# An antibody Fv against the ovochymase CUB domain

This site on the CUB domain of Halocynthia roretzi ovochymase mixes exposed aromatic rings with a serine-rich loop and charges of both signs. A binder has to cover the rings while finding partners for the polar groups it takes out of water. All structures and outcomes here are computed predictions, not measurements.

Target: CGGVKFLNGTNGTFQTAGFPLAYEANLDCTWVIEVEDGYKVRLNFQQFSLESSSSCKYDWAMLYNGEFAFEAQRIDTLCGYDVKLEDIFESTSNVMRIDFHSDFSFNKQGFLAMYTAV

Starting Fv: VH: QVQLVESGGGVVRPGRSLRLSCAASGFTFSSYDMNWVRQAPGKGLEWVAYIHRNGVIKYYRDSVKGRFTISRDDSKNTLYLQMNSLRTEDTAVYYCARFVYTYDEETGQISGFDVWGLGTTVTVSS VL: DIVMTQSPLSLSVTPGEPASISCRSSQSLVNDNGINYLDWYLQKPGHSPQLLIYLASNRFSGVPDRFSGSGSGTEYTLKISRVEAEDVGVYYCMQSLEWPDTFGQGTKLEIK

Predicted starting complex, target first:
Amino acid sequence: CGGVKFLNGTNGTFQTAGFPLAYEANLDCTWVIEVEDGYKVRLNFQQFSLESSSSCKYDWAMLYNGEFAFEAQRIDTLCGYDVKLEDIFESTSNVMRIDFHSDFSFNKQGFLAMYTAV
Amino acid sequence: QVQLVESGGGVVRPGRSLRLSCAASGFTFSSYDMNWVRQAPGKGLEWVAYIHRNGVIKYYRDSVKGRFTISRDDSKNTLYLQMNSLRTEDTAVYYCARFVYTYDEETGQISGFDVWGLGTTVTVSS
Amino acid sequence: DIVMTQSPLSLSVTPGEPASISCRSSQSLVNDNGINYLDWYLQKPGHSPQLLIYLASNRFSGVPDRFSGSGSGTEYTLKISRVEAEDVGVYYCMQSLEWPDTFGQGTKLEIK
Repeated sequence: CGGVKFLNGTNGTFQTAGFPLAYEANLDCTWVIEVEDGYKVRLNFQQFSLESSSSCKYDWAMLYNGEFAFEAQRIDTLCGYDVKLEDIFESTSNVMRIDFHSDFSFNKQGFLAMYTAV
Repeated sequence: QVQLVESGGGVVRPGRSLRLSCAASGFTFSSYDMNWVRQAPGKGLEWVAYIHRNGVIKYYRDSVKGRFTISRDDSKNTLYLQMNSLRTEDTAVYYCARFVYTYDEETGQISGFDVWGLGTTVTVSS
Repeated sequence: DIVMTQSPLSLSVTPGEPASISCRSSQSLVNDNGINYLDWYLQKPGHSPQLLIYLASNRFSGVPDRFSGSGSGTEYTLKISRVEAEDVGVYYCMQSLEWPDTFGQGTKLEIK
């Protein structure tokens, strides 16, 4: 973490460092998924466990349409345990950005994410 | 030394605007989340607004949402609060404050508003 | 919003005697890792607030060991084992579990 990790292809996976072991404190990680023009990025999580709060105040994953973290392009803010395999997140274009932030974590696994071009 | 210094306060009539600035020094400003906290005369502390170190994620107390805008310019080490449509109930001393929530192996978990500015006074009266 | 209620709102203490300030929250401040998101701040006369205790019981750097915090859930206490003249001011509890951050009303500590 500490930079942008670019992902491509028609499908793939990515995860928090050390998954399935607990993620470390003070992380800032970014993934940018770009699929073929004419397709959208469909994202779901095989596993998702971040520190929970009702507003995702301290640890979070933020999903964005496109390459940049513009507020108007934010798809969702995720934390806690309630993100399930059947929860689907889709971009509006062929690019999706995922920002992960941790301040402090104790015994939370992080996530394993899967994406496909659709 | 770590220091926060607010400016831009003053006396204005209701409905007018003011822009507060907070100059930061002695630490890497771009690495920290920043806040505004206010205190009405003779009253307690009230959190106003938050901005994440990425400059994009912002939160506001309900009573100022839509009227106040928090922003930062990391190249100038400066935090801002644009206050529009001011009301008499916005009269207060405004502090900028640094909030930390981090882990250090030697000191353990650290959390809280660990650095506060000197405050700048905003008075809204007719 | 989480409402923070302090008691007493005013306290007069003889130097060298203990003081105790209570803080109650309208809902639990404990996250699923057992962390209590409750801080204590002191505002001395004419000064900005300063952090004393964070996460219910941890003393901030430079805070004398006569200050201690305890509690969990919805009930928290700040204790000063032997009050000194420099301890005068207004004490605030604050929750940082959820947006918005909210403070108690303050407790003014004075010397008799």

Numbering is sequential along each chain. Binder residues are marked heavy or light, and unmarked residues belong to the target.

## The aromatic face

Step one is heavy I57V + Y101N. The isoleucine rests on W60 and M62, the tyrosine on Y58, D103 and F104. Predicted affinity increases over the start, making this the running best. Valine keeps both partners, asparagine keeps Y58, and heavy R53 gains a salt bridge to D28. Smaller side chains may let the loops settle differently, though neither edit can be credited alone.

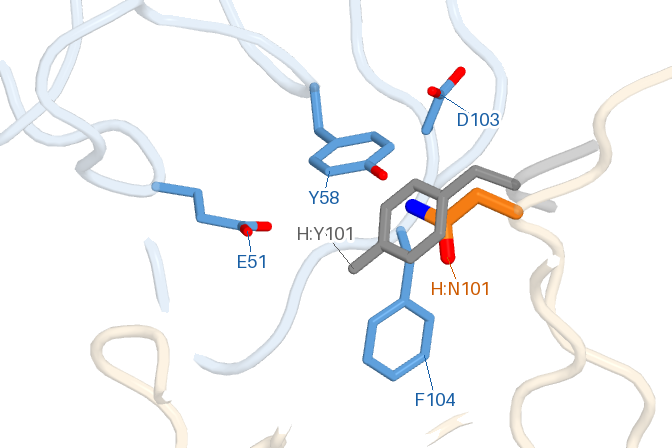
Heavy Y101N, old side chain gray and new orange, with target E51, Y58, D103 and F104 in blue. Dashes in these pictures mark polar contacts in a single prediction; the text goes by what most predictions agree on, which may be fewer bonds.

Heavy Y59I + light N33L changes a tyrosine grazing M62 and an asparagine lying against F106. Relative to the running best, the pair seems to disfavor complex formation in the model. Isoleucine has no stable contact, while leucine meets F106 and K108. Either lost aromatic bulk or lost polarity could be responsible.

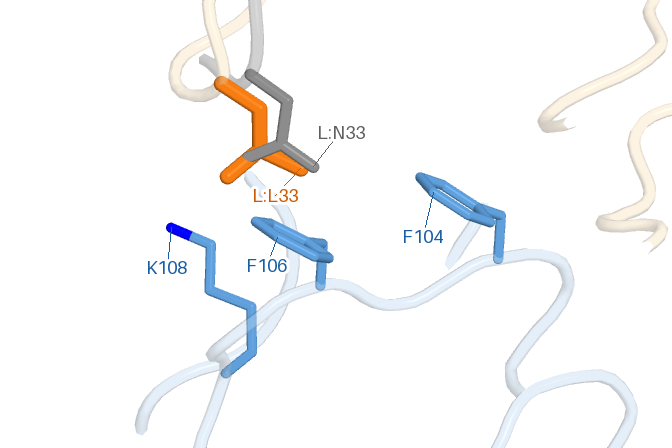
Light N33L with target F104, F106 and K108.

In heavy N54D + light S96N, the original asparagine skims W60, while the serine bonds to K57 and Y58 through its backbone and to Y58 through its hydroxyl. Against the running best, predicted binding is judged worse. The backbone bonds survive, but the hydroxyl bond goes, as does the light D32 salt bridge to K108. The new aspartate finds no partner, so those losses probably go unrepaid.

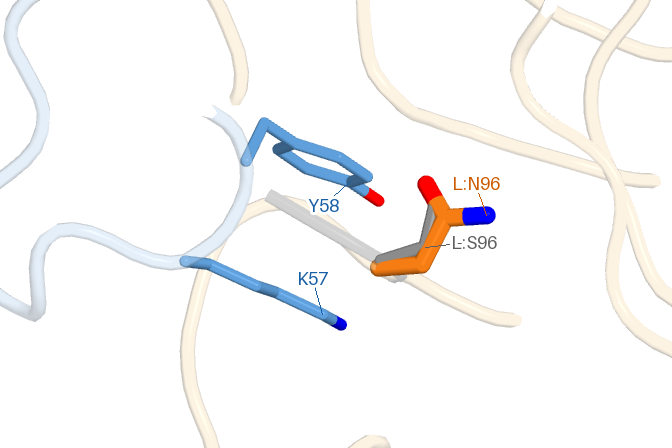
Light S96N with target K57 and Y58.

## The serine loop and its charged neighbors

Heavy Y103F + light E98R replaces a tyrosine on F104 and a glutamate hydrogen-bonded to S54 and S55. Computed affinity is maintained, and the running best stays. Phenylalanine loses steady contact with F104, while arginine bonds to S55 and the S53 backbone. Serines both donate and accept hydrogen bonds, which may explain why a charge reversal is tolerated.

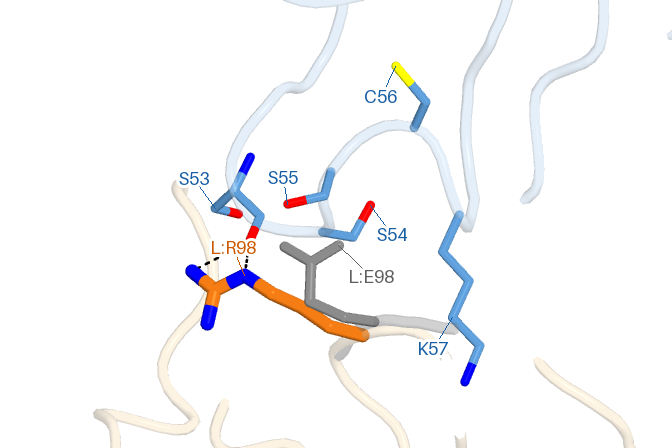
Light E98R with target S53, S54, S55, C56 and K57.

Light D32R + L97V alters an aspartate that pairs with K108 and the S52 backbone, and a leucine brushing K57 and Y58. The edits are predicted to disfavor complex formation relative to the running best. Arginine lies against S52 and Y81 without either polar bond, and light E98 loses backbone partners in the serine loop. Putting positive charge near K108 is a plausible cause.

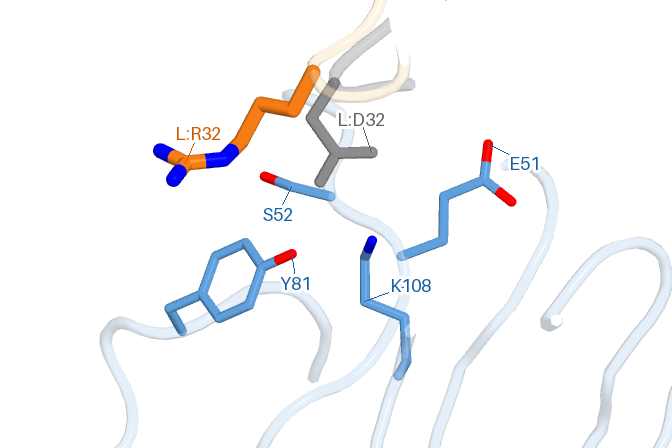
Light D32R with target E51, S52, Y81 and K108.

Light N31D + N33H replaces asparagines that respectively bond to E51 and touch F106. Its modelled binding is judged worse than that of the running best. Histidine picks up E51 and keeps F106, but aspartate makes no lasting contact, perhaps because E51 repels it.

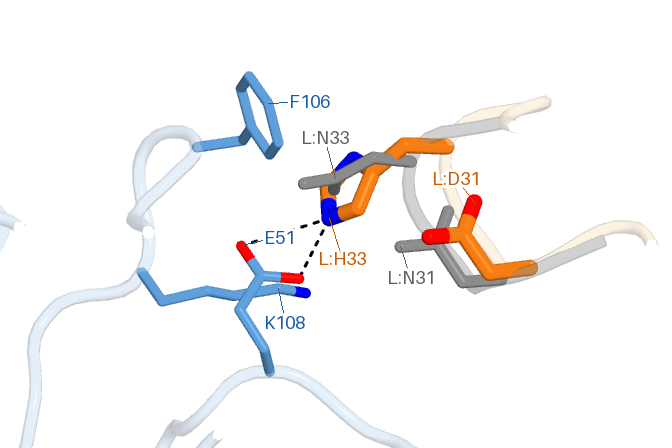
Light N31D + N33H with target E51, F106 and K108.

Light S96T + D101K changes the serine bonded to K57 and Y58 and the aspartate salt-bridged to K57. Predicted affinity falls far below the running best. The variant cannot be placed reliably, so its contacts are unknown. Lysine facing K57 should be repulsive, though the branched threonine may also contribute.

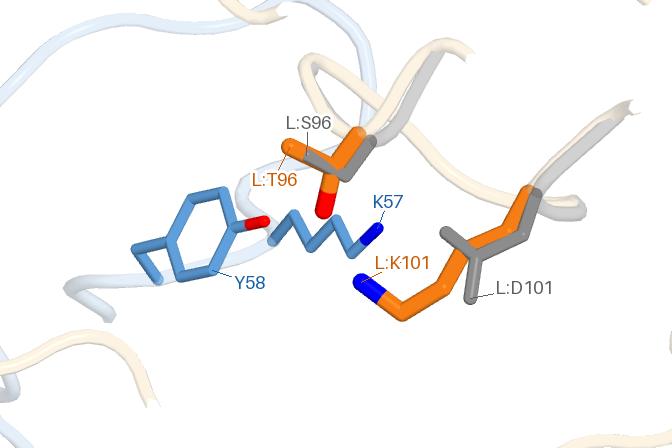
Light S96T + D101K laid onto the earlier design's pose, with target K57 and Y58.

## Around W60 and H101

The next step is heavy H52F, at a histidine that touches and hydrogen-bonds to H101. In the model it seems to favor complex formation, and it joins the running best. Phenylalanine gives up the bond but spans W60 and H101. This suggests that a nonpolar ring against both aromatics is worth more than the polar contact.

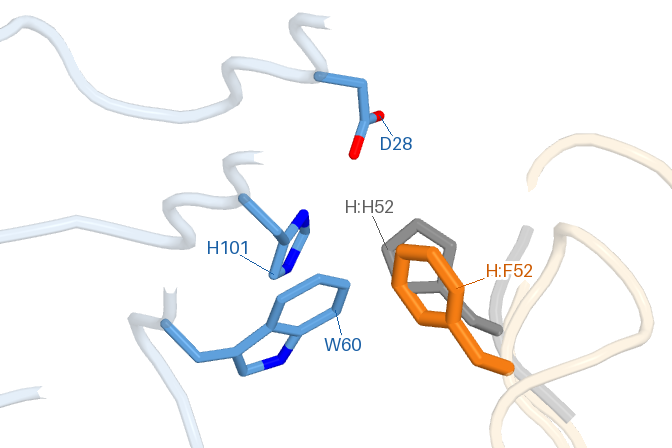
Heavy H52F with target D28, W60 and H101.

Heavy F52L + F99H replaces that ring and another resting on Y58. Compared with the running best, computed binding is judged worse. Leucine still reaches W60 and H101, but histidine loses Y58, and heavy D33 comes close to the like-charged D103. Uncovering Y58 may be part of the cost.

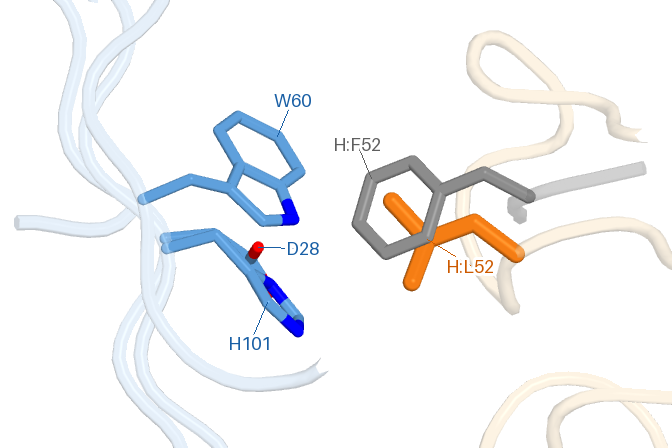
Heavy F52L with target D28, W60 and H101.

Heavy F52Q + F99W starts from the same phenylalanines, on W60 and H101 and on Y58. Expected affinity decreases from the running best. Glutamine keeps the packing and bonds to D28 and H101, tryptophan stays on Y58, and heavy D33 again approaches D103. The added bonds may not repay burying an amide or fitting a larger ring.

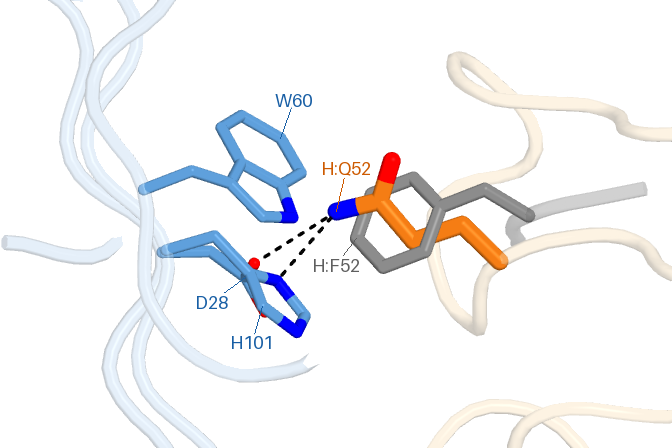
Heavy F52Q with target D28, W60 and H101.

## From E51 to Y58

Light Y37R replaces a tyrosine lying against Y58. It is predicted to favor complex formation over the running best and is carried forward. Arginine both contacts and hydrogen-bonds to Y58. Light N33 gains a bond to the F104 backbone, while light N31 loses its bond to E51. The flat guanidinium probably suits Y58 by offering packing surface and donors together.

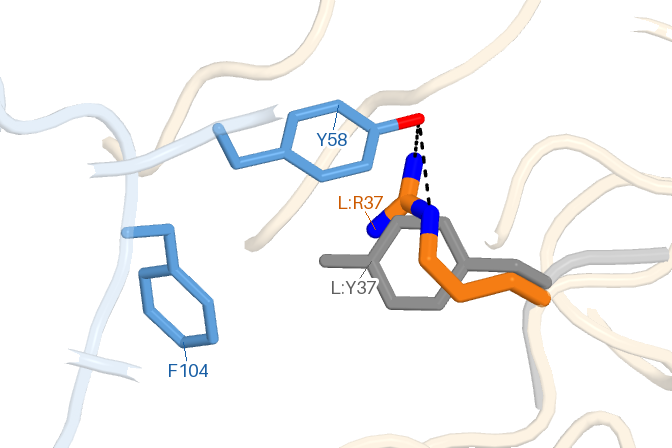
Light Y37R with target Y58 and F104.

Light N31S shortens an asparagine that now only grazes E51. Predicted binding is judged equivalent, so the running best is unchanged. Serine is just as marginal, and light N33 bonds to E51. The position appears to contribute little in this background.

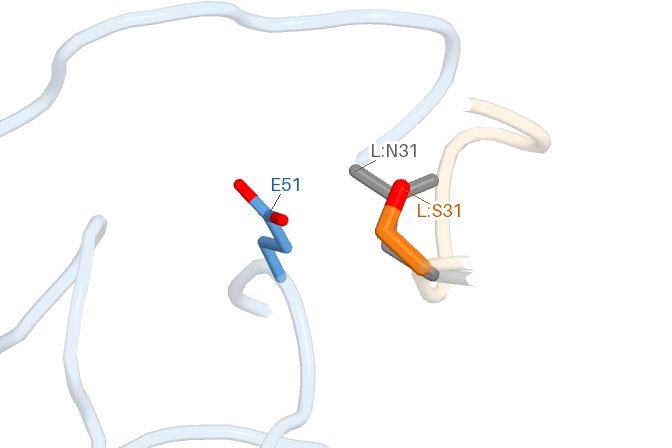
Light N31S with target E51.

Light W99D removes a tryptophan that covers S55 and K57 and bonds to S55 through its backbone. Modelled affinity drops steeply from the running best. Aspartate forms a salt bridge with K57 and a bond to S55, yet these apparently cannot replace the broad indole surface. Heavy V57 also loses W60, suggesting that the disturbance crosses the interface.

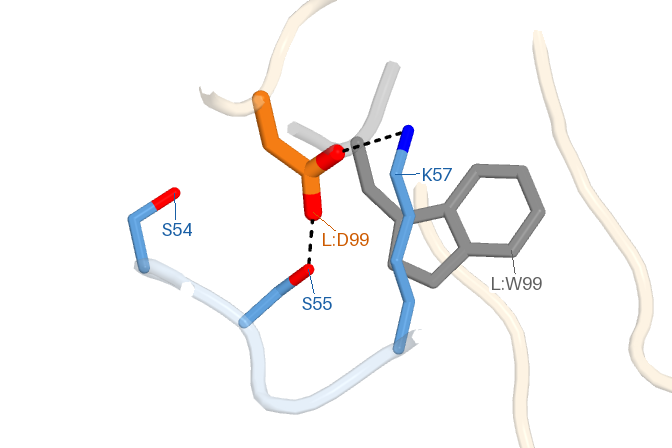
Light W99D with target S54, S55 and K57.

Heavy N101S + light E98D shortens the asparagine on Y58 and the glutamate lying along S53, S54 and S55. Computed complex formation seems unaffected, and the running best is retained. Serine keeps Y58 and bonds to D103, while aspartate holds the S54 and S55 side chains but loses their backbone. Gains and losses may cancel.

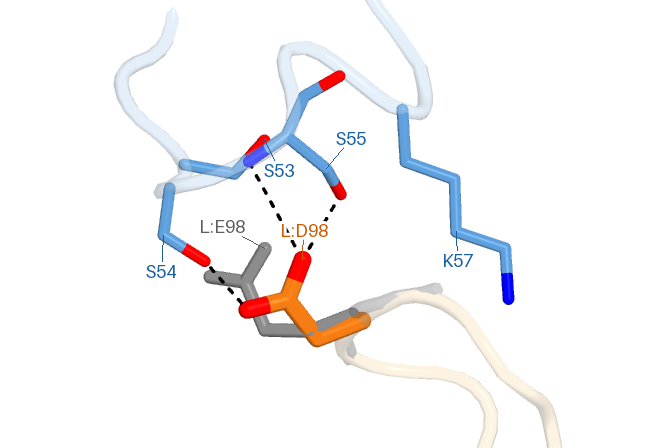
Light E98D with target S53, S54, S55 and K57.

## The heavy-chain rim

Heavy R53K + V56D changes an arginine now only loosely near D28, H101 and D103, and a valine on A69. Predicted binding is judged better, and both edits enter the running best. Lysine forms a salt bridge with D28, while aspartate keeps A69 and bonds to R74 through its own backbone. Together these presumably outweigh bringing an acid near D99.

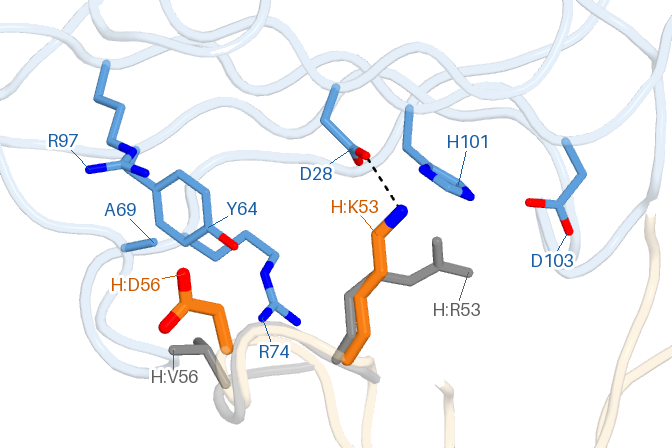
Heavy R53K + V56D with target D28, Y64, A69, R74, R97, H101 and D103.

Heavy Y59A + Y103V trims one tyrosine skimming S55 and M62 and another resting on F104. Expected affinity decreases relative to the running best. Valine keeps F104, alanine has no stable contact, and light W99 stops packing against S55. Heavy Y59 may support its neighbors, since both variants lacking it fare worse, but neither isolates it.

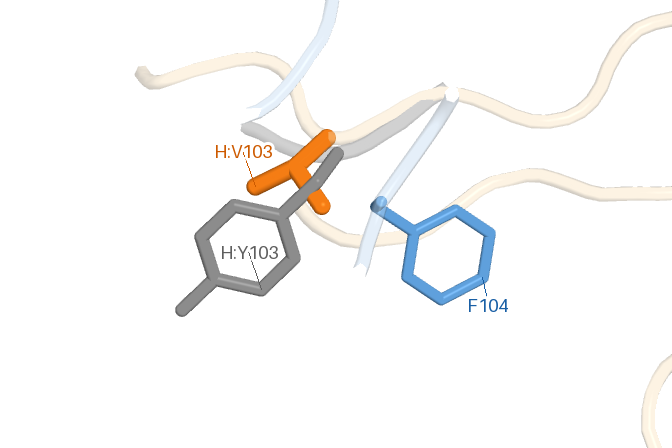
Heavy Y103V with target F104.

## The whole interface

The best design of the series carries heavy H52F + R53K + V56D + I57V + Y101N and light Y37R. It is predicted to bind far better than the start, with a confidently modelled interface.

Best design: VH: QVQLVESGGGVVRPGRSLRLSCAASGFTFSSYDMNWVRQAPGKGLEWVAYIFKNGDVKYYRDSVKGRFTISRDDSKNTLYLQMNSLRTEDTAVYYCARFVNTYDEETGQISGFDVWGLGTTVTVSS VL: DIVMTQSPLSLSVTPGEPASISCRSSQSLVNDNGINRLDWYLQKPGHSPQLLIYLASNRFSGVPDRFSGSGSGTEYTLKISRVEAEDVGVYYCMQSLEWPDTFGQGTKLEIK

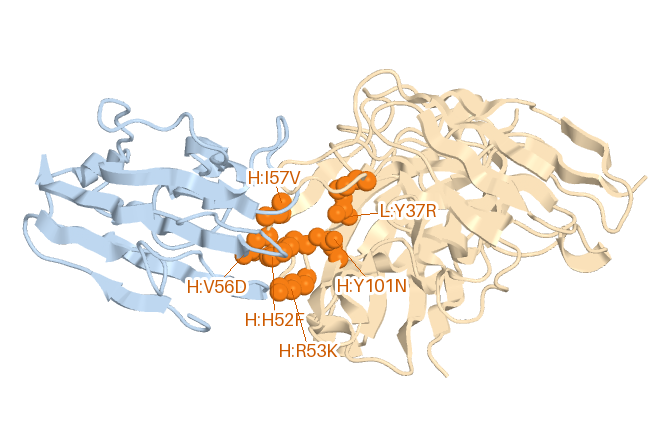
The final complex, target pale blue and binder pale orange, with side chains that differ from the start as orange spheres.

The predictions favor covering the target's aromatics: phenylalanine at heavy 52 against W60 and H101, a small aliphatic residue at heavy 57 against W60 and M62, and heavy F99 with light R37 around Y58. Single edits support heavy F52, light R37 and the large ring of light W99 over S55 and K57.

Paired edits, which are less conclusive, favor matched charges: light D32 at K108, light D101 at K57 and heavy K53 at D28. They also point to serine at light 96 and a small polar residue at heavy 101, while light 98 appears to accept hydrogen-bonding side chains of either charge.

The predictions argue against positive residues facing the target's lysines, an acid beside E51, stripping the ring from heavy 59, and trading the aromatic packing at heavy 52 or light 99 for extra polar bonds.